# Exploring a nanobody against a CZB domain-containing protein

The target is a CZB domain-containing protein: MIVGYETVRPEDVASHYQCRLGKWYFDEQTKKQLQGTPAYEKLNAPHERVHIAAKKAAEAYAKGDLKGAEAQLIELEQASIEVIRLIDELIEKVEKERTFETHLA

The starting nanobody, numbered sequentially rather than by an antibody scheme, is: EVQLLESGGGLVQPGGSLRLSCAASGRSFFFFYMAWFRQAPGKERELVSEIDIIGRTKYADSVKGRFTISRDNSKNTLYLQMNSLKPEDTAVYYCNADDILFIIPPEYWGQGTLVTVSS

Folding the sequences together gives this model.
Amino acid sequence: MIVGYETVRPEDVASHYQCRLGKWYFDEQTKKQLQGTPAYEKLNAPHERVHIAAKKAAEAYAKGDLKGAEAQLIELEQASIEVIRLIDELIEKVEKERTFETHLA
Amino acid sequence: EVQLLESGGGLVQPGGSLRLSCAASGRSFFFFYMAWFRQAPGKERELVSEIDIIGRTKYADSVKGRFTISRDNSKNTLYLQMNSLKPEDTAVYYCNADDILFIIPPEYWGQGTLVTVSS
């Protein structure tokens, strides 16, 4: 459950470049290790959707548009589910590769 | 609500070893960016080691070769193996974890576990 946007100013919502996941995603070492991996390549779009929806929810709350805020929280949840799915897929791939390499060493 | 619980601290002689654990509890999170920090008396809290969601590690220069961070994603548990301990390693050690989906920056910190290295 993603809550708390009714008290957050829109200008205080971080962009997807500035959050912990974004800093990890755009890091040069991450890119070198994971570029070309489908889950990694697909991750940016739903991650951006999460942050856009969060900012729009905060904006809607700030102007008293509760219906609009709830619509944005639904979008935020849907985008978050996709982010989670892709990261889980990526972790499985990386762990599988590490296990295989360990057996060969 | 995420709660972090450190364990494994204690008194050890120089050259000894300790293994710290940090268990994350609360709602199931399957993505943690996790780190160990430490704070010696009168000093600023400093990063000791961190491990990202895919298992990459980084270490402070002062602990490289002596400390090993690891994690068990299935248990949301972070470990710090500390070998060749020195009096300079004496500090309260804190676990830090971020749920990577928090858009408002989280401050998940444990209460700390004391490590004393003294003869």

All structures and binding effects described here are computed predictions, not measurements.

## 1. How does Y33H look for binding?

Poor: predicted binding deteriorates. Tyr33, in the binder's CDR1 loop, rests against target Arg20, while the histidine variant cannot be placed reliably. The larger tyrosine ring may support the arginine better.

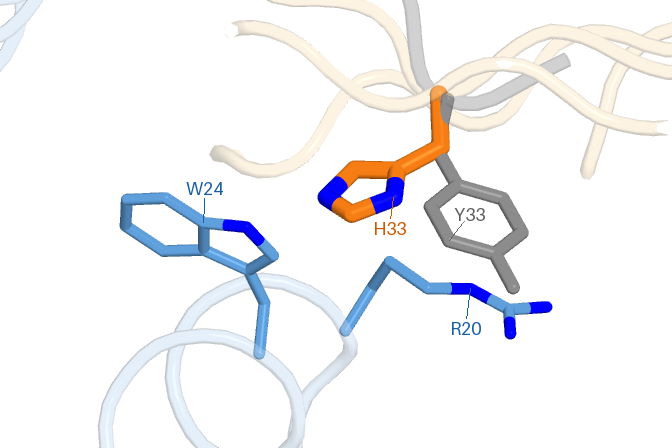
Y33H beside target Arg20 and Trp24, with the old side chain gray, the new one orange and target residues blue. Each close-up shows one of several predicted models, with close polar atoms joined by dashes; the text goes by what most predictions agree on, which may be fewer bonds.

## 2. Does I53Y+D98N+I100A leave binding better or worse?

Worse, by prediction. Originally, binder Ile53 touches target Trp24 and Ile87, Asp98 forms a salt bridge with target Arg20, and Ile100 meets target Leu21 and Ile87. The variant has no dependable pose, and no single substitution can be blamed.

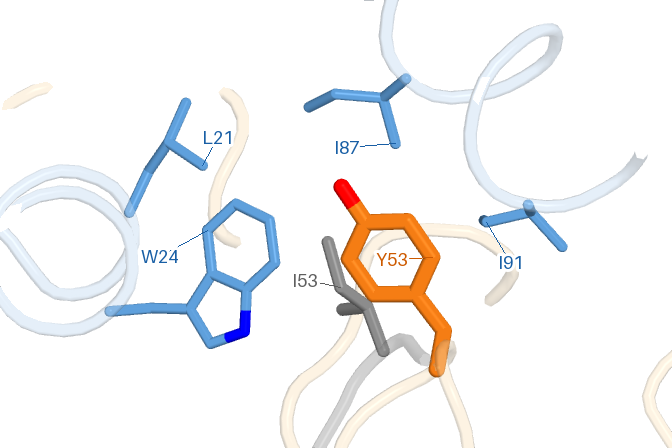
I53Y, overlaid on the earlier pose, near target Leu21, Trp24, Ile87 and Ile91.

## 3. Would I100A alone bind better or worse?

Neither; modelled binding is about the same. In CDR3, alanine loses target Ile87 and only grazes Leu21. Gains elsewhere, including binder Phe30 against target Ile87, may compensate. The starting sequence remains the working design.

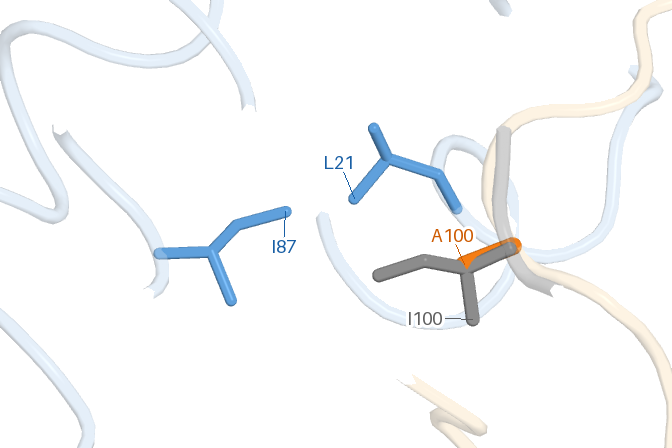
I100A near target Leu21 and Ile87.

## 4. What is the outlook for I53Y+R56Q+I103V?

Promising: predicted binding improves. In CDR2, Tyr53 lies against target Arg20, Leu21 and Trp24 and hydrogen-bonds to the Leu21 backbone, which isoleucine's side chain cannot do. Gln56 trades arginine's salt bridge to target Asp27 and hydrogen bond to Thr30 for a hydrogen bond to Gln33. In CDR3, Val103 keeps target His51 but loses Val50 and Ala54.

All three substitutions enter the working design, though their separate contributions are unknown.

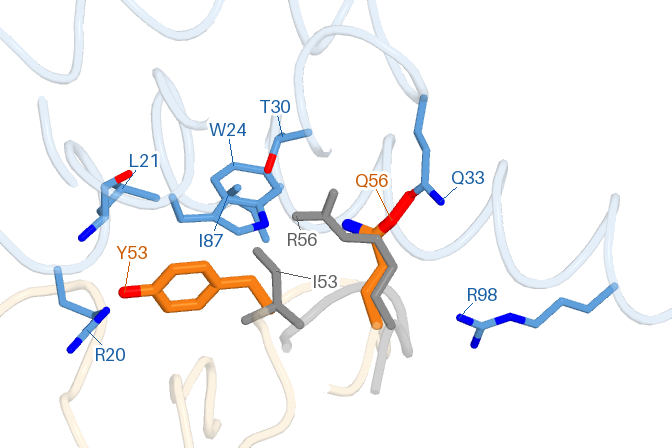
I53Y and R56Q with target Arg20, Leu21, Trp24, Thr30 and Gln33.

## 5. Does I104L help or hurt?

Neither; computed binding looks about equal. Binder Ile104 nestles against Tyr5, Val8 and Val13 in a target loop, whereas leucine merely brushes Val8. That suggests a snug fit here is dispensable. The working design keeps Ile104.

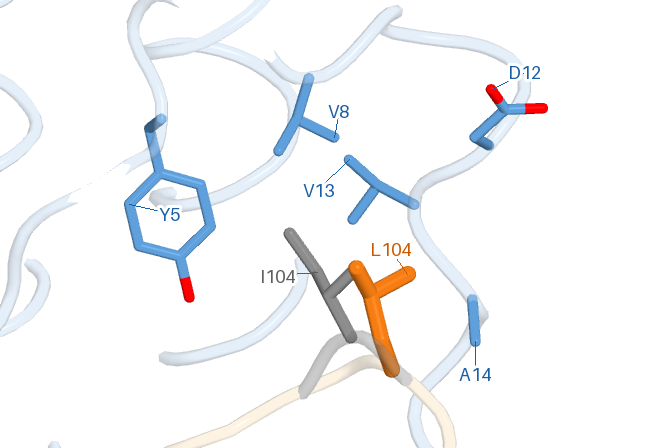
I104L near target Tyr5, Val8 and Val13.

## 6. Would F31N bind better or worse than the working design?

About the same, the prediction says. Binder Phe31 covers the target's helical residues Ile84, Ile87, Asp88 and Ile91. Asparagine instead hydrogen-bonds to Asp88, perhaps offsetting the lost hydrophobic contact. Phe31 stays.

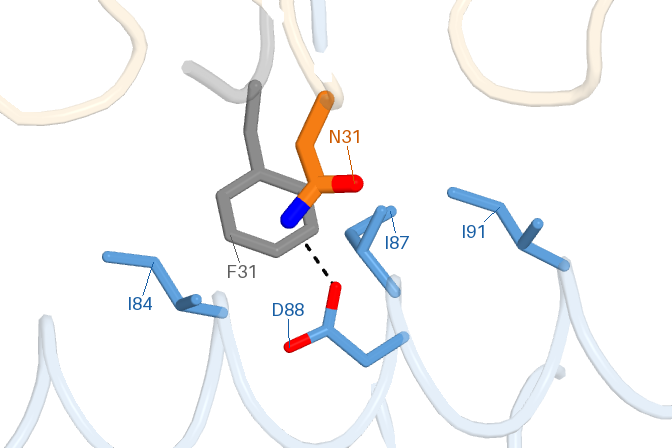
F31N beside target Ile84, Ile87, Asp88 and Ile91.

## 7. How does P105N look?

Encouraging: modelled binding improves. Neither residue at this CDR3 position makes lasting contact with the target. Elsewhere, binder Val103 gains target Ala54, and binder Phe31 loses target Ile91. Removing proline's backbone constraint may let the loop settle differently, but the contacts alone do not explain the gain. Asn105 is carried forward.

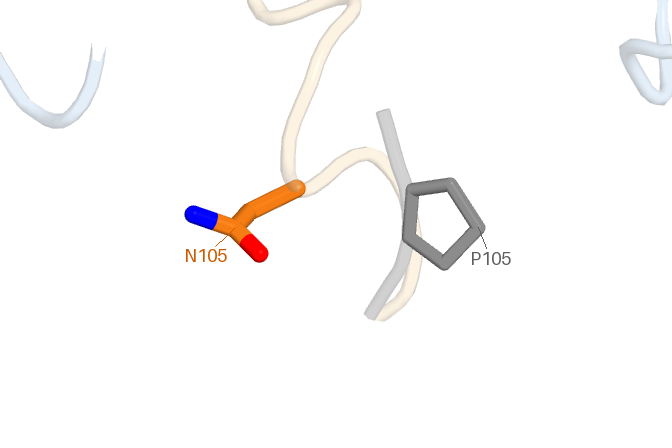
P105N, with no target residue close enough to draw.

## 8. Does Y53K strengthen or weaken binding?

It weakens predicted binding. Binder Tyr53 contacts target Leu21, Trp24 and Ile87 and hydrogen-bonds to the Leu21 backbone; lysine exchanges all this for target Ile91. A flexible, charged side chain probably suits this hydrophobic patch less well, and Tyr53 is retained.

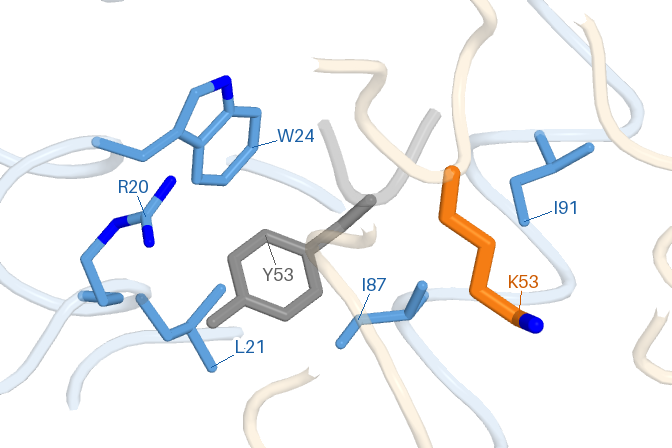
Y53K among target Leu21, Trp24, Ile87 and Ile91.

## 9. Would the N96G variant bind better or worse?

Far worse, by prediction. Binder Asn96 only skims target Arg20, yet the glycine variant finds no reliable placement. So faint a contact cannot explain the drop; glycine may loosen the base of CDR3. Asn96 stays.

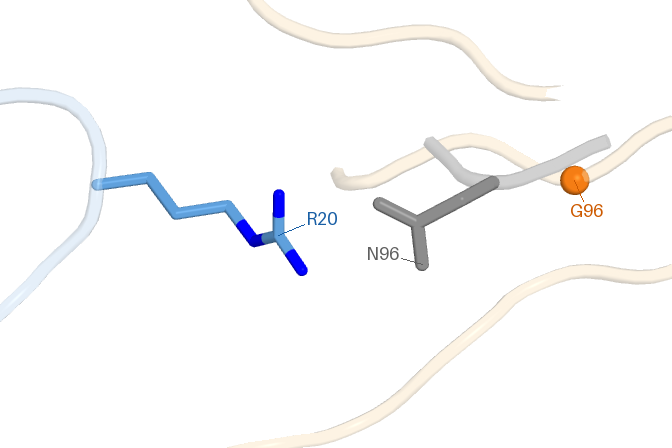
N96G near target Arg20.

## 10. How does binding fare with F31L?

Very well: computed binding improves greatly. In the current working design, Phe31 no longer holds a steady target contact. Leucine reaches target Ile84 and Ile87, and its binder neighbor Phe30 gains target Ile87 and Asp88.

The smaller, branched side chain may seat both residues better against the helix, outweighing losses such as binder Tyr53's hydrogen bond to the target backbone. Leu31 joins the working design.

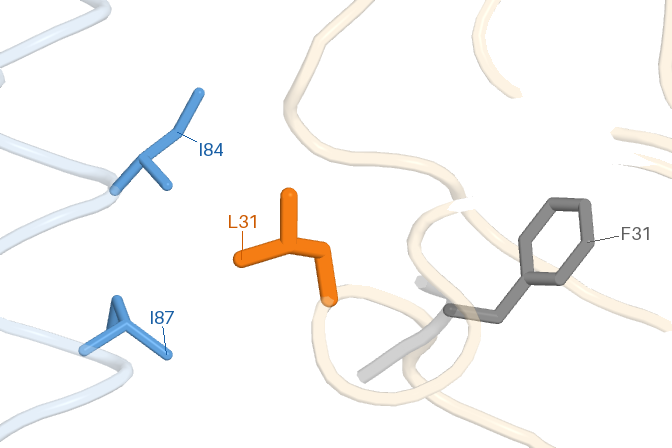
F31L beside target Ile84 and Ile87, with the old binder overlaid on the new pose.

## 11. Does Y33D leave binding better or worse?

Much worse, as modelled. Binder Tyr33 now leans on target Arg20 and Trp24, while the aspartate variant has no trustworthy pose. An acid might seem a natural partner for arginine, but this result and Y33H suggest that a broad aromatic ring matters more. Tyr33 remains.

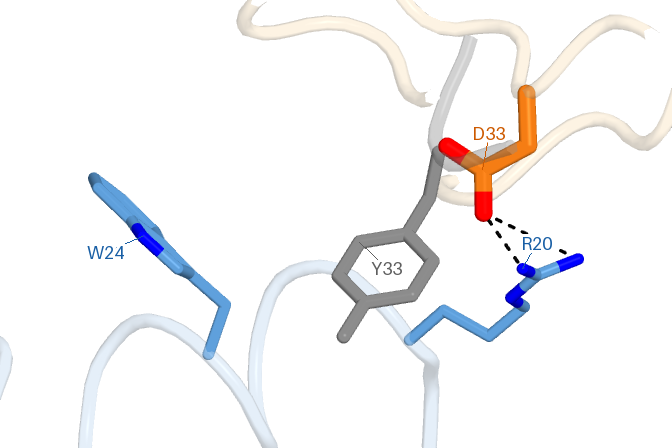
Y33D near target Arg20 and Trp24.

## 12. Would Y53H+L101G+V103A bind more or less tightly?

Far less tightly, by prediction. These substitutions shrink binder side chains that touch the target: Tyr53 at Leu21 and Trp24, Leu101 at Ile84, and Val103 at Ala54. Lost hydrophobic surface is a plausible cause, but the variant's placement is uncertain and the effects cannot be separated. None is kept.

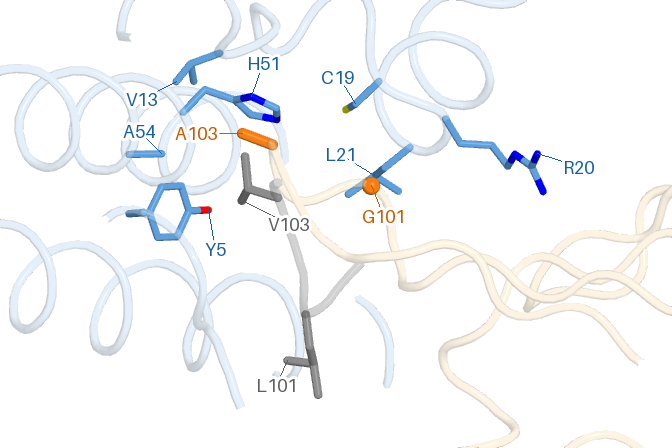
V103A and L101G with nearby target residues, including Leu21, His51 and Ala54.

## 13. How does Y53E look for binding?

Very poor: predicted binding falls sharply. Glutamate still touches target Leu21 and Trp24, but the binder shifts, and its Phe30 loses target Ile87, Asp88 and Ile91. A salt bridge gained between binder Asp98 and target Arg20 does not rescue it. As with lysine, charge seems unwelcome here, and Tyr53 stays.

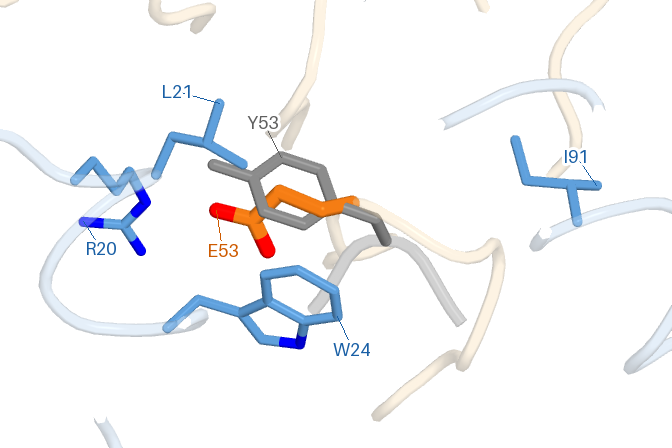
Y53E among target Arg20, Leu21, Trp24 and Ile91.

## 14. Does D52E improve or impair binding?

It severely impairs modelled binding. Both acids touch and hydrogen-bond to target Trp24, but with glutamate the binder moves. Despite new contacts elsewhere, its Phe30 loses target Asp88 and Ile91, and its Leu31 loses target Ile84. The extra methylene may lever CDR1 away from that helix. Asp52 is retained.

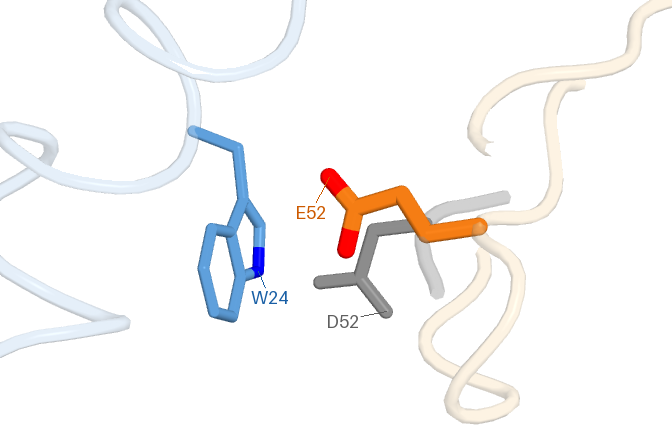
D52E beside target Trp24.

## 15. Would D52N+Y53L+L101R bind better or worse?

It is expected to bind far worse. Binder Asn52 loses the hydrogen bond to target Trp24, Leu53 meets target Ile87 instead of Leu21 and Trp24, and Arg101 leaves target Ile84, scarcely reaching Val50 and Ser80. Poorer packing around Trp24 may contribute, even though binder Gln56 now hydrogen-bonds to it. The working design is unchanged.

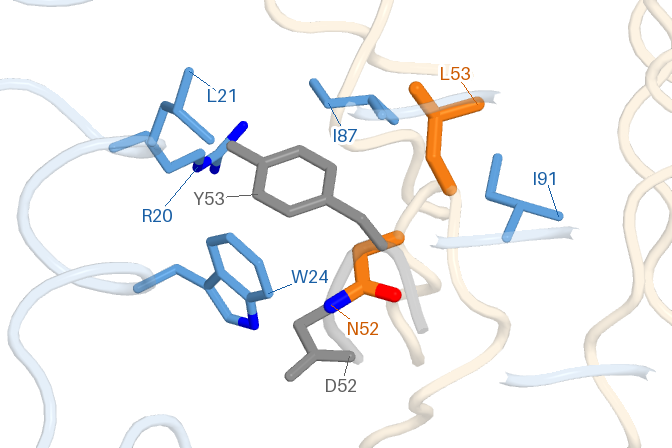
Y53L and D52N near target Leu21, Trp24 and Ile87.

## 16. What is the outlook for Y33D+E50Y+V103S?

Bleak: computed binding deteriorates greatly. Beforehand, binder Tyr33 contacts target Arg20 and Trp24, Glu50 grazes target Arg20, and Val103 meets target Ala54. The variant has no convincing pose and is set aside. Y33D is very damaging alone, so this says little about the other two substitutions.

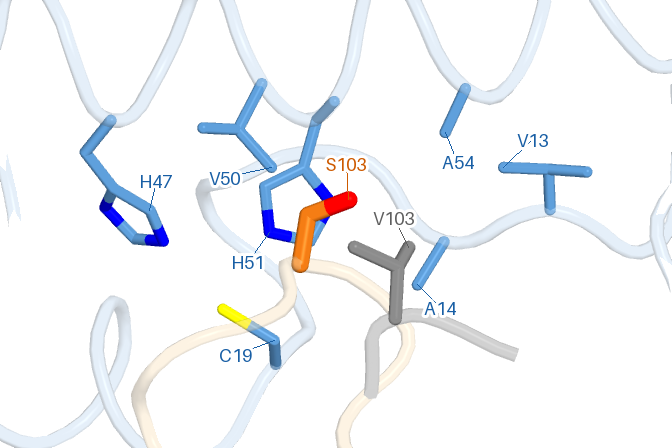
V103S, overlaid on the earlier pose, near target Val50, His51 and Ala54.

## What this target wants from a binder

The best design carries F31L+I53Y+R56Q+I103V+P105N. It has a confidently modelled interface and is predicted to bind far better than the start.

Its sequence is: EVQLLESGGGLVQPGGSLRLSCAASGRSFFLFYMAWFRQAPGKERELVSEIDYIGQTKYADSVKGRFTISRDNSKNTLYLQMNSLKPEDTAVYYCNADDILFVINPEYWGQGTLVTVSS

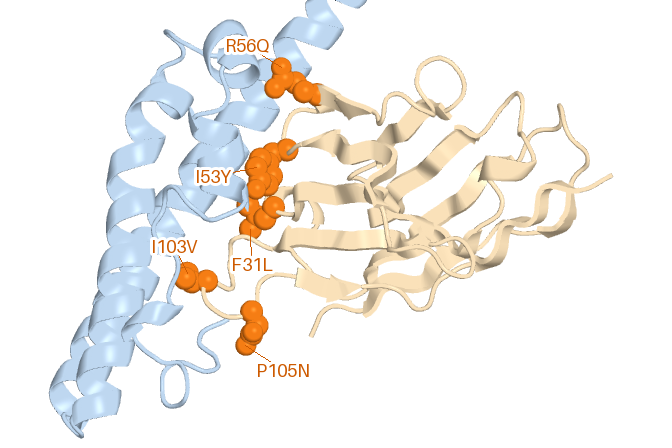
The final complex, with the target pale blue, the binder pale orange and side chains that differ from the start as orange spheres.

The predictions favor hydrophobic coverage of the target helix bearing Ile84, Ile87, Ile91 and Val94, supplied by binder Phe30, Leu31, Ile54 and Leu101. At position 31, fit appears to count for more than size, with leucine well ahead of phenylalanine.

Around target Arg20, Leu21 and Trp24, they favor tyrosines at binder positions 33 and 53, alongside a short aspartate at 52 that hydrogen-bonds to Trp24. In CDR3, asparagine is preferred over glycine at 96 and over proline at 105, despite little direct contact. Positions 100 and 104 look more forgiving, tolerating alanine and leucine respectively.

The predictions argue against histidine or aspartate at binder position 33, either charge at 53, and a longer acid at 52. Even a substitution that keeps its own contacts can shift the binder and cost it packing elsewhere.